# A nanobody against a DUF4325 domain-containing protein from Bacillaceae: residue-level notes on the interface

The target was a DUF4325 domain-containing protein from Bacillaceae, and the binder was a nanobody. Structures and effects alike were computed, not measured; they are likely but unverified.

Target sequence: MRAPMAQWGTALTERDLGREIRTHFLDSLSLDNTIVVDFANVEMINSSFADELFAKLIAEVGASKVRAKVKLVNTSPVIKIIINEAIFTRSKMPAK

Starting binder sequence: QVQLVESGGGLVQAGGSLRLSCAASGYTGSILVVGWFRQAPGKEREGVAAMDLRRGEILYADSVKGRFTISRDKGKNTVYLQMDSLKPEDTATYYCAALYAVPGGNSAVQWGQGTQVTVSS

Residues were numbered sequentially along each chain, not by an antibody scheme.

## The target site and the starting interface

The site combined a greasy helical patch (P77, V78, I81, I82 and F88) with a polar stretch (N46, S47 and S48). Charged residues lay around them, notably E43, K80 and E85.

In the starting model, binder V33, A50 and L59 covered the greasy patch. Binder R45 paired with target E43, R54 paired with E85, and E57 hydrogen-bonded to N84. In CDR3, L99 packed against N46 and I82, while N106 and S107 bonded to the polar stretch. Each step below altered the current lead, the best design up to that point.

## CDR1 and CDR2 over the I81 to F88 helix

Step 1 made the mutation V to I at position 33, in CDR1, where the valine packed against target I81 and I82. The result was a better predicted binder, which became the current lead. Isoleucine kept both contacts, and its extra carbon probably covered slightly more greasy surface.

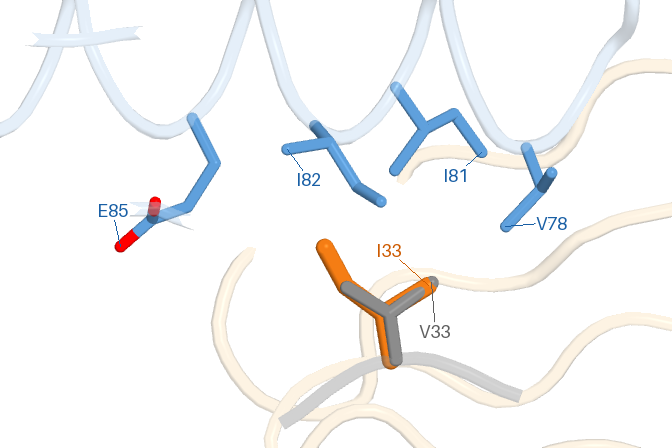
V to I at position 33, with the old side chain gray, the new one orange and target residues V78, I81, I82 and E85 blue. Throughout, dashed lines are the polar contacts of just the one model drawn; the description keeps to bonds found in a majority of the models.

Step 2 turned to CDR2 with R to W at position 55; the arginine lay against target E85 and F88. The mutation was predicted to be very harmful, and the lead stayed as it was. The model gave no dependable placement for the tryptophan, so its contacts cannot be described. Losing a positive charge near E85 may have contributed.

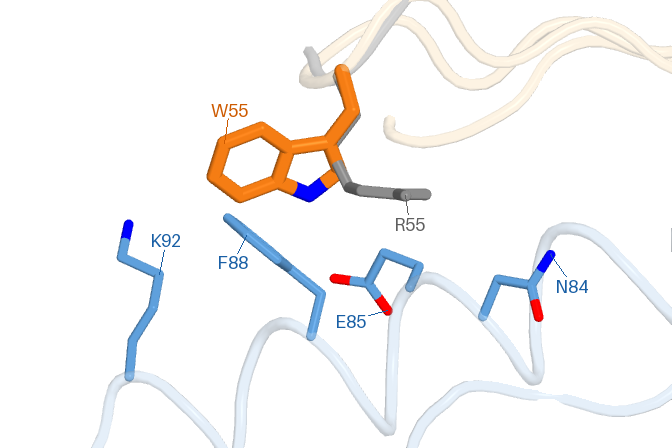
R to W at position 55, laid onto the earlier design's pose, near target N84, E85, F88 and K92.

Step 3 paired E to S at position 57 with I to T at position 58. E57 packed on target I81 and hydrogen-bonded to N84, while I58 only grazed I81. Predicted affinity fell sharply, and the pair was dropped. S57 kept a faint touch on I81, T58 had no lasting contact, and binder N106 lost a hydrogen bond to N46. The shorter serine probably could not replace glutamate's contacts, but the pair left each mutation's share unresolved.

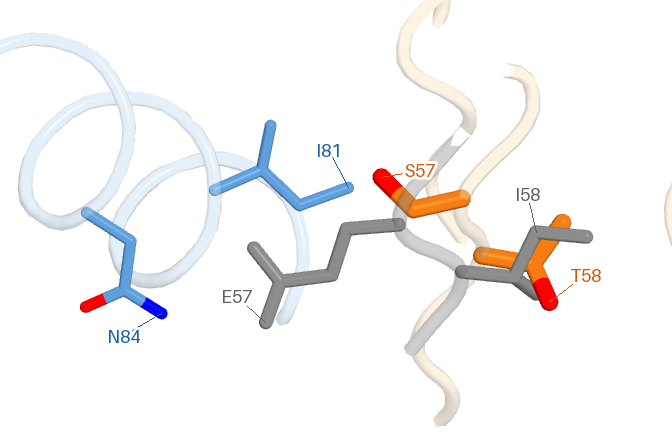
E to S at position 57 and I to T at position 58, near target I81 and N84.

## The CDR3 tip and the CDR2 strand

Step 4 tested S to Y at position 107. This CDR3 serine hydrogen-bonded through its backbone to target N46, and through its side chain to S47, including that residue's backbone. Tyrosine was expected to hurt binding badly, so the serine was retained. No reliable pose emerged; the likeliest problem was a bulky ring where a small polar group had fitted.

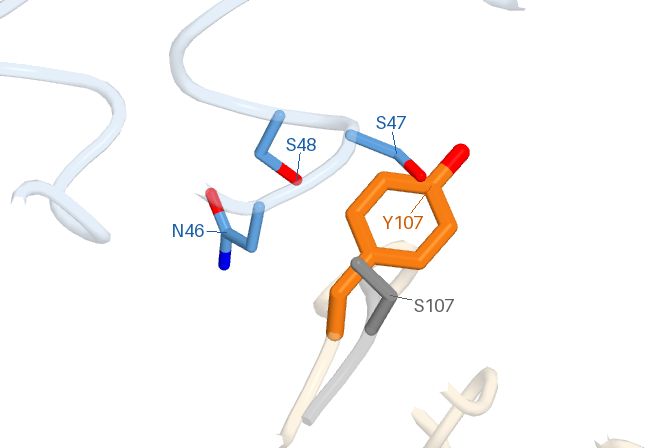
S to Y at position 107, laid onto the earlier design's pose, near target N46, S47 and S48.

Step 5 shortened a CDR2 side chain, L to V at position 59, where leucine packed on target P77, K80 and I81. The variant was a poorer predicted binder and was not carried forward. Valine still met P77 and I81 but lost K80, and binder E57 lost its hydrogen bond to N84. The smaller side chain probably filled the site less well.

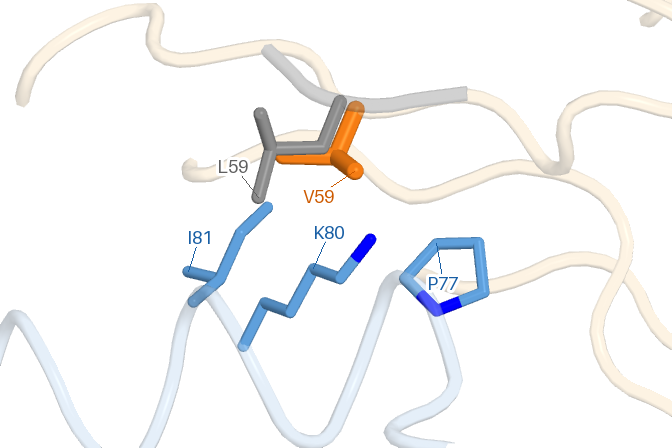
L to V at position 59, near target P77, K80 and I81.

Step 6 combined I to P at position 58 with N to Y at position 106. I58 made only slight contact with target I81, whereas N106 hydrogen-bonded to N46 and S48. Together they were predicted to weaken binding greatly, leaving the lead unchanged. Neither new residue could be placed with confidence, so the contacts did not show which one did the damage.

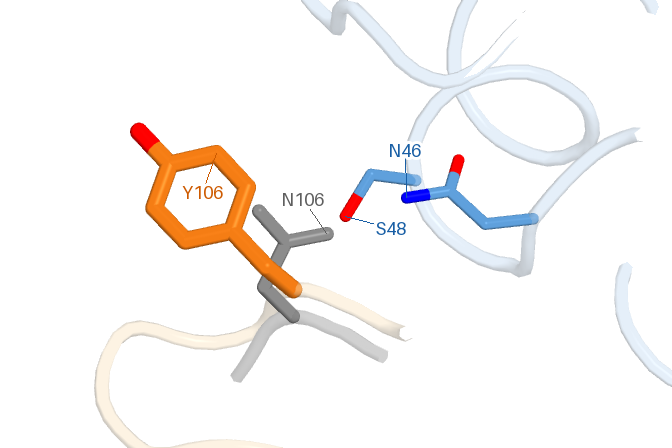
N to Y at position 106, laid onto the earlier design's pose, near target N46 and S48.

## The CDR1 edge, the CDR2 centre and N106

Step 7 joined L to R at position 32 with A to K at position 108. L32 hardly met target S47, and A108 had no lasting contact. Predicted affinity rose, and both mutations entered the current lead. R32 formed a salt bridge with target E85, an attraction of opposite charges that may have helped. K108 still touched nothing steadily, and the two effects were not separated.

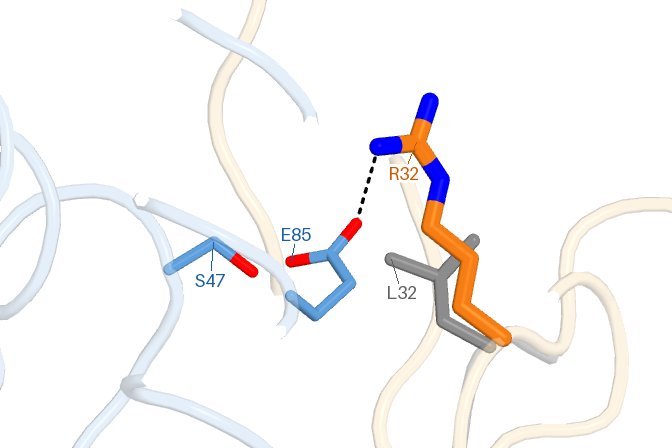
L to R at position 32, near target S47 and E85.

Step 8 returned to position 57 with E to N alone. The glutamate packed on target I81 and N84 and hydrogen-bonded to N84. This was a much poorer predicted binder, and E57 remained. Asparagine merely brushed I81 and lost the bond to N84, while binder I33 lost its packing on E85. The shorter side chain probably reached too little of the target.

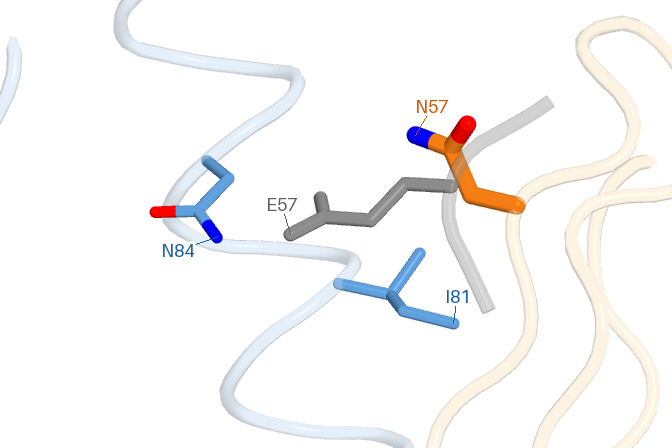
E to N at position 57, near target I81 and N84.

Step 9 placed a larger residue at position 59, L to Y, again where leucine packed on target P77, K80 and I81. The mutation was predicted to be severely harmful and was set aside. Tyrosine kept all three contacts and added a hydrogen bond to N84, yet binder A50 and E57 lost their packing on I81. The larger ring probably disturbed its neighbours.

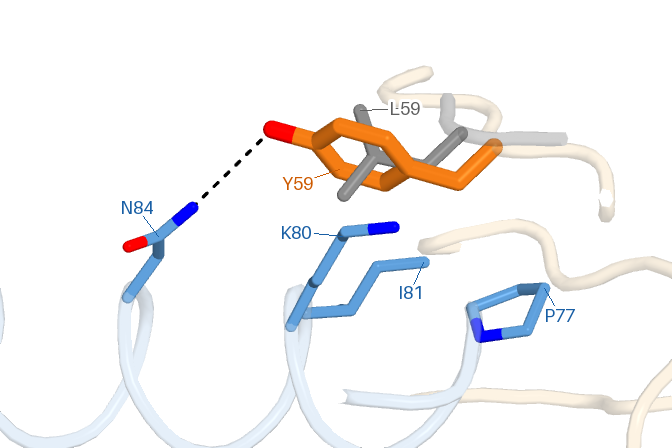
L to Y at position 59, near target P77, K80, I81 and N84.

Step 10 examined N to D at position 106, where asparagine hydrogen-bonded to target S48. The change was predicted to be neutral, so the lead kept its asparagine. Aspartate bonded to both N46 and S48. Both side chains are polar and similar in size, which probably explains the tolerance.

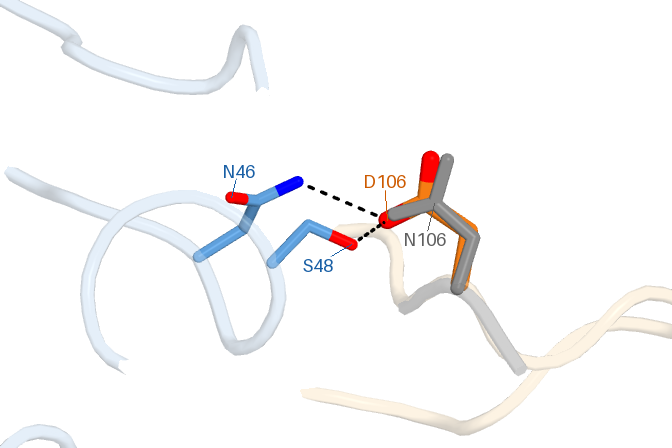
N to D at position 106, near target N46 and S48.

## The CDR1 contact with I81 and I82

Step 11 introduced I to Y at position 33 and D to Y at position 52. I33 packed on target I81, I82 and E85; D52 lay close to I81 and E85 without firm contact. Binding was predicted to weaken severely, and neither mutation was kept. With no trustworthy pose for either tyrosine, the cause stayed open, though two added rings may have crowded the site.

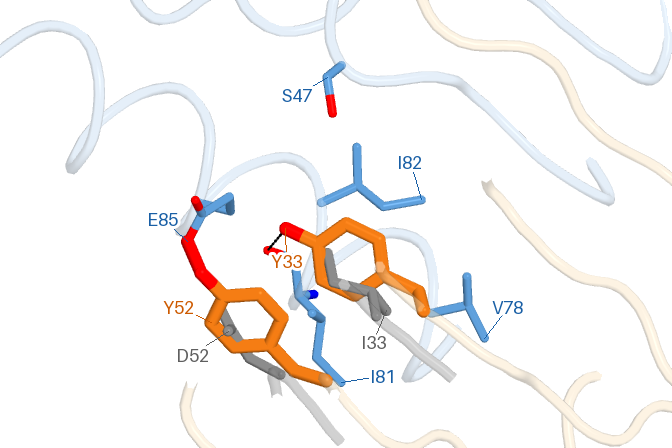
I to Y at position 33 and D to Y at position 52, near target S47, V78, I81, I82 and E85.

Step 12 changed position 33 alone, I to T, at the same contacts with I81, I82 and E85. Threonine was expected to hurt a great deal, and isoleucine stayed in the lead. The whole pose shifted, with T33 packing on target P77 and I81. Its more polar side chain probably suited the greasy patch less well.

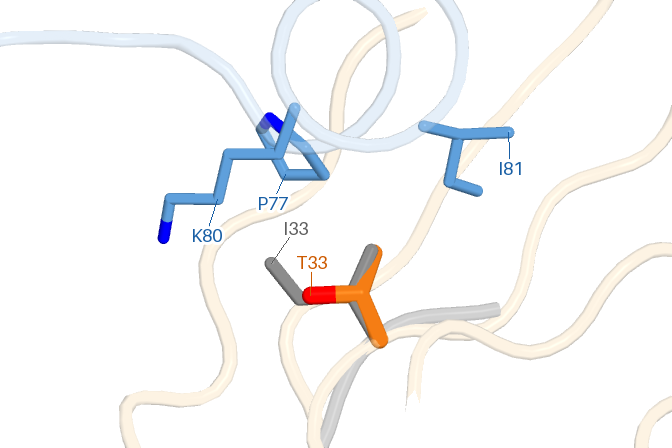
I to T at position 33, with the old binder laid onto the new pose, near target P77, K80 and I81.

## CDR3 at the polar stretch

Step 13 replaced a greasy CDR3 residue with a charged one, L to D at position 99, where leucine packed on target N46 and I82. Here the model forecast stronger binding, and the variant became the current lead. D99 hydrogen-bonded to S47, including its backbone, and still packed on I82. Binder G105, through its backbone, and N106 also gained hydrogen bonds to R15. An acidic side chain probably suited this polar surface better.

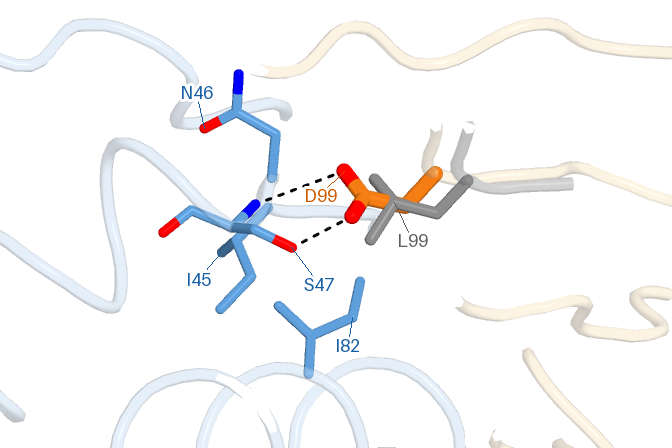
L to D at position 99, near target I45, N46, S47 and I82.

Step 14 made S to R at position 107. The serine's backbone hydrogen-bonded to target N46 and S48, and its side chain to the backbones of S47 and S48. Predicted affinity dropped steeply, and the serine was kept. Arginine preserved the backbone bonds and reached S47, but D99 lost its packing on I82 and G105 its bond to R15. The long side chain probably disrupted the surrounding loop.

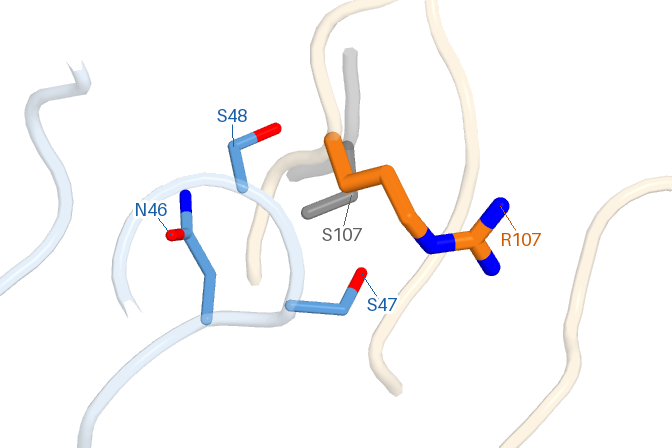
S to R at position 107, near target N46, S47 and S48.

## The CDR2 rim and its neighbours

Step 15 tried I to R at position 58, where isoleucine only skimmed target I81. It was predicted to be harmless but no improvement, so the lead did not change. Arginine skimmed I81 in the same way, which suggests that this position bore little of the load.

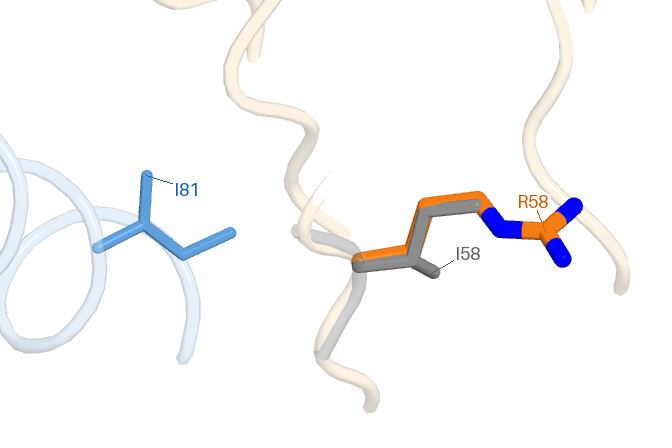
I to R at position 58, near target I81.

Step 16 coupled D to L at position 52 with S to E at position 107. D52 sat loosely by target I81 and E85, and S107 held its hydrogen bonds to N46, S47 and S48. The pair made a far poorer predicted binder and was rejected. L52 packed on E85, and E107 kept bonds to N46 and S48, but binder E57 lost both I81 and N84. Those losses may have mattered; the separate contributions were unknown.

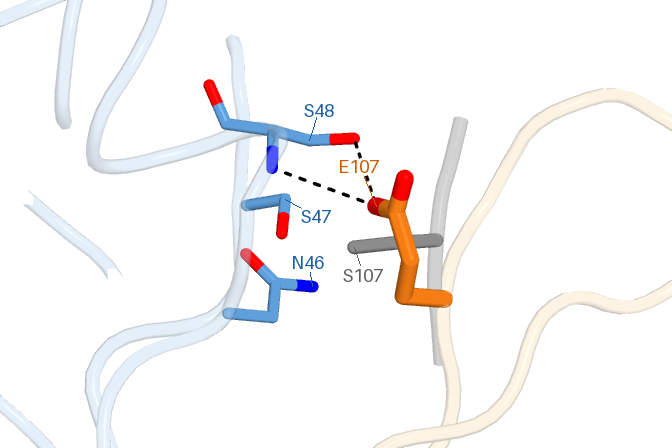
S to E at position 107, near target N46, S47 and S48.

Step 17 stripped two side chains, R to G at position 32 and D to G at position 52. By then R32 was only lightly touching target S47 and E85, and D52 I81 and E85. Predicted binding was essentially unchanged, and the lead stood. G32 lost contact and G52 grazed I81, while binder R55 gained a salt bridge with E85 that may have offset the loss.

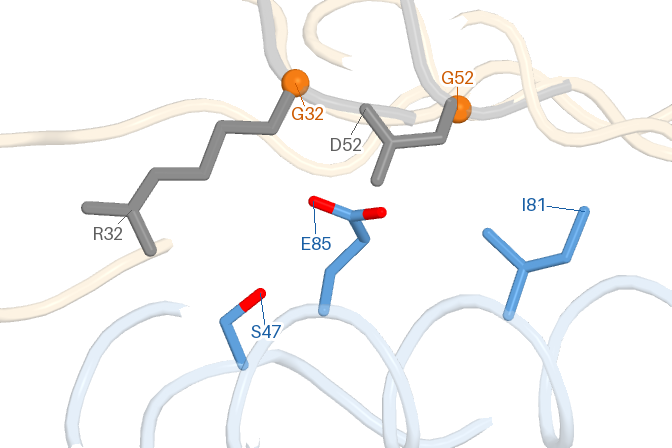
R to G at position 32 and D to G at position 52, near target S47, I81 and E85.

## The surface facing P77 and V78

Step 18 put a large ring at position 35, G to W, where glycine just met target V78. The mutation was predicted to be strongly harmful, and glycine was retained. W35 packed on V78, but binder W111 lost its contacts with E43 and M44. The added bulk probably pushed neighbouring residues out of place.

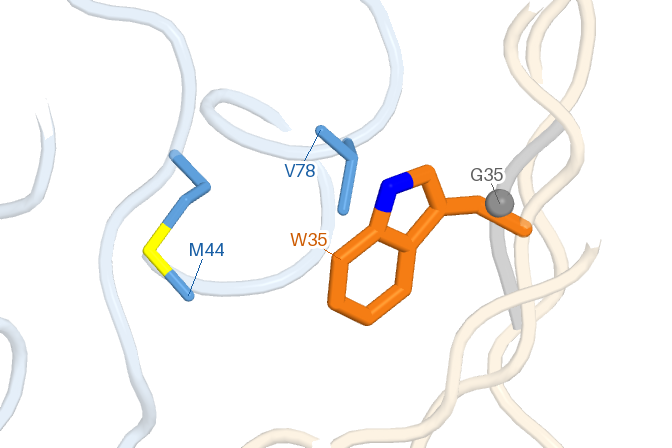
G to W at position 35, near target M44 and V78.

Step 19 made A to D at position 50, where alanine packed on target P77 and V78. Binding was predicted to weaken markedly, and alanine remained. Aspartate kept those contacts, added I81 and hydrogen-bonded to the backbone of V78, yet D99 lost I82 and W111 lost E43. A charge placed against a greasy surface was probably costly.

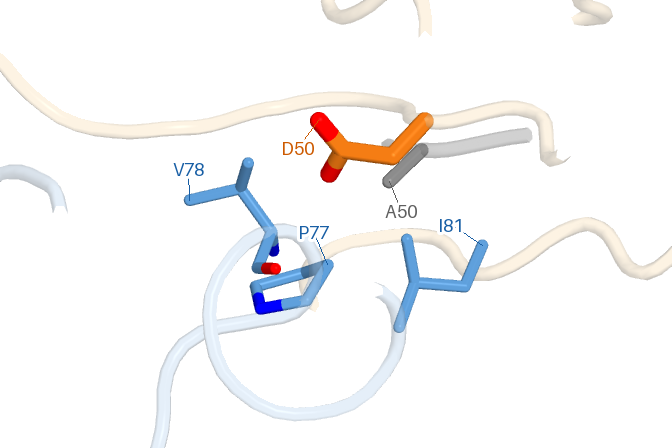
A to D at position 50, near target P77, V78 and I81.

## The overall best design

The design from Step 13 remained the best, carrying R32, I33, D99 and K108. It was a far better predicted binder than the starting design.

Best binder sequence: QVQLVESGGGLVQAGGSLRLSCAASGYTGSIRIVGWFRQAPGKEREGVAAMDLRRGEILYADSVKGRFTISRDKGKNTVYLQMDSLKPEDTATYYCAADYAVPGGNSKVQWGQGTQVTVSS

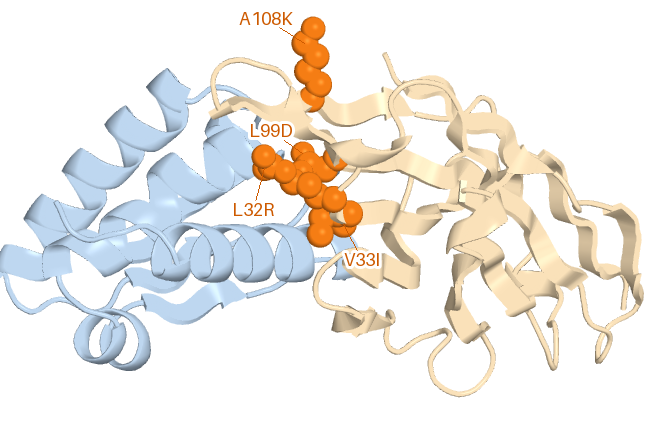
The whole final complex, with the target pale blue, the binder pale orange and the side chains that differ from the start shown as orange spheres.

## What this target wants from a binder

The predictions favored a greasy centre with polar contacts around it. Against I81 and I82, position 33 did best with isoleucine; threonine was poor, and tyrosine failed only in a pair. Leucine suited position 59 better than shorter valine or larger tyrosine. Alanine at position 50 and glycine at position 35 were favored over the charged and bulky replacements tried there.

On the rim, glutamate at position 57 was worth keeping for I81 and N84, and arginine at position 55 was favored over tryptophan. Position 58 tolerated arginine, while its proline and threonine variants were tested only in harmful pairs. The gain from R32 with K108 could not be assigned to either, and R32 later proved dispensable when removed together with D52.

Facing N46, S47 and S48, the predictions favored aspartate at position 99 and small serine at position 107, where tyrosine and arginine each did badly. Position 106 accepted asparagine or aspartate. The advice, then, is to match the greasy helix with well-sized aliphatic side chains, meet the polar stretch with compact hydrogen-bonding ones, and avoid bulk or charge where the fit is already close. Binder R45, which paired with E43, was never varied, so its importance remains untested.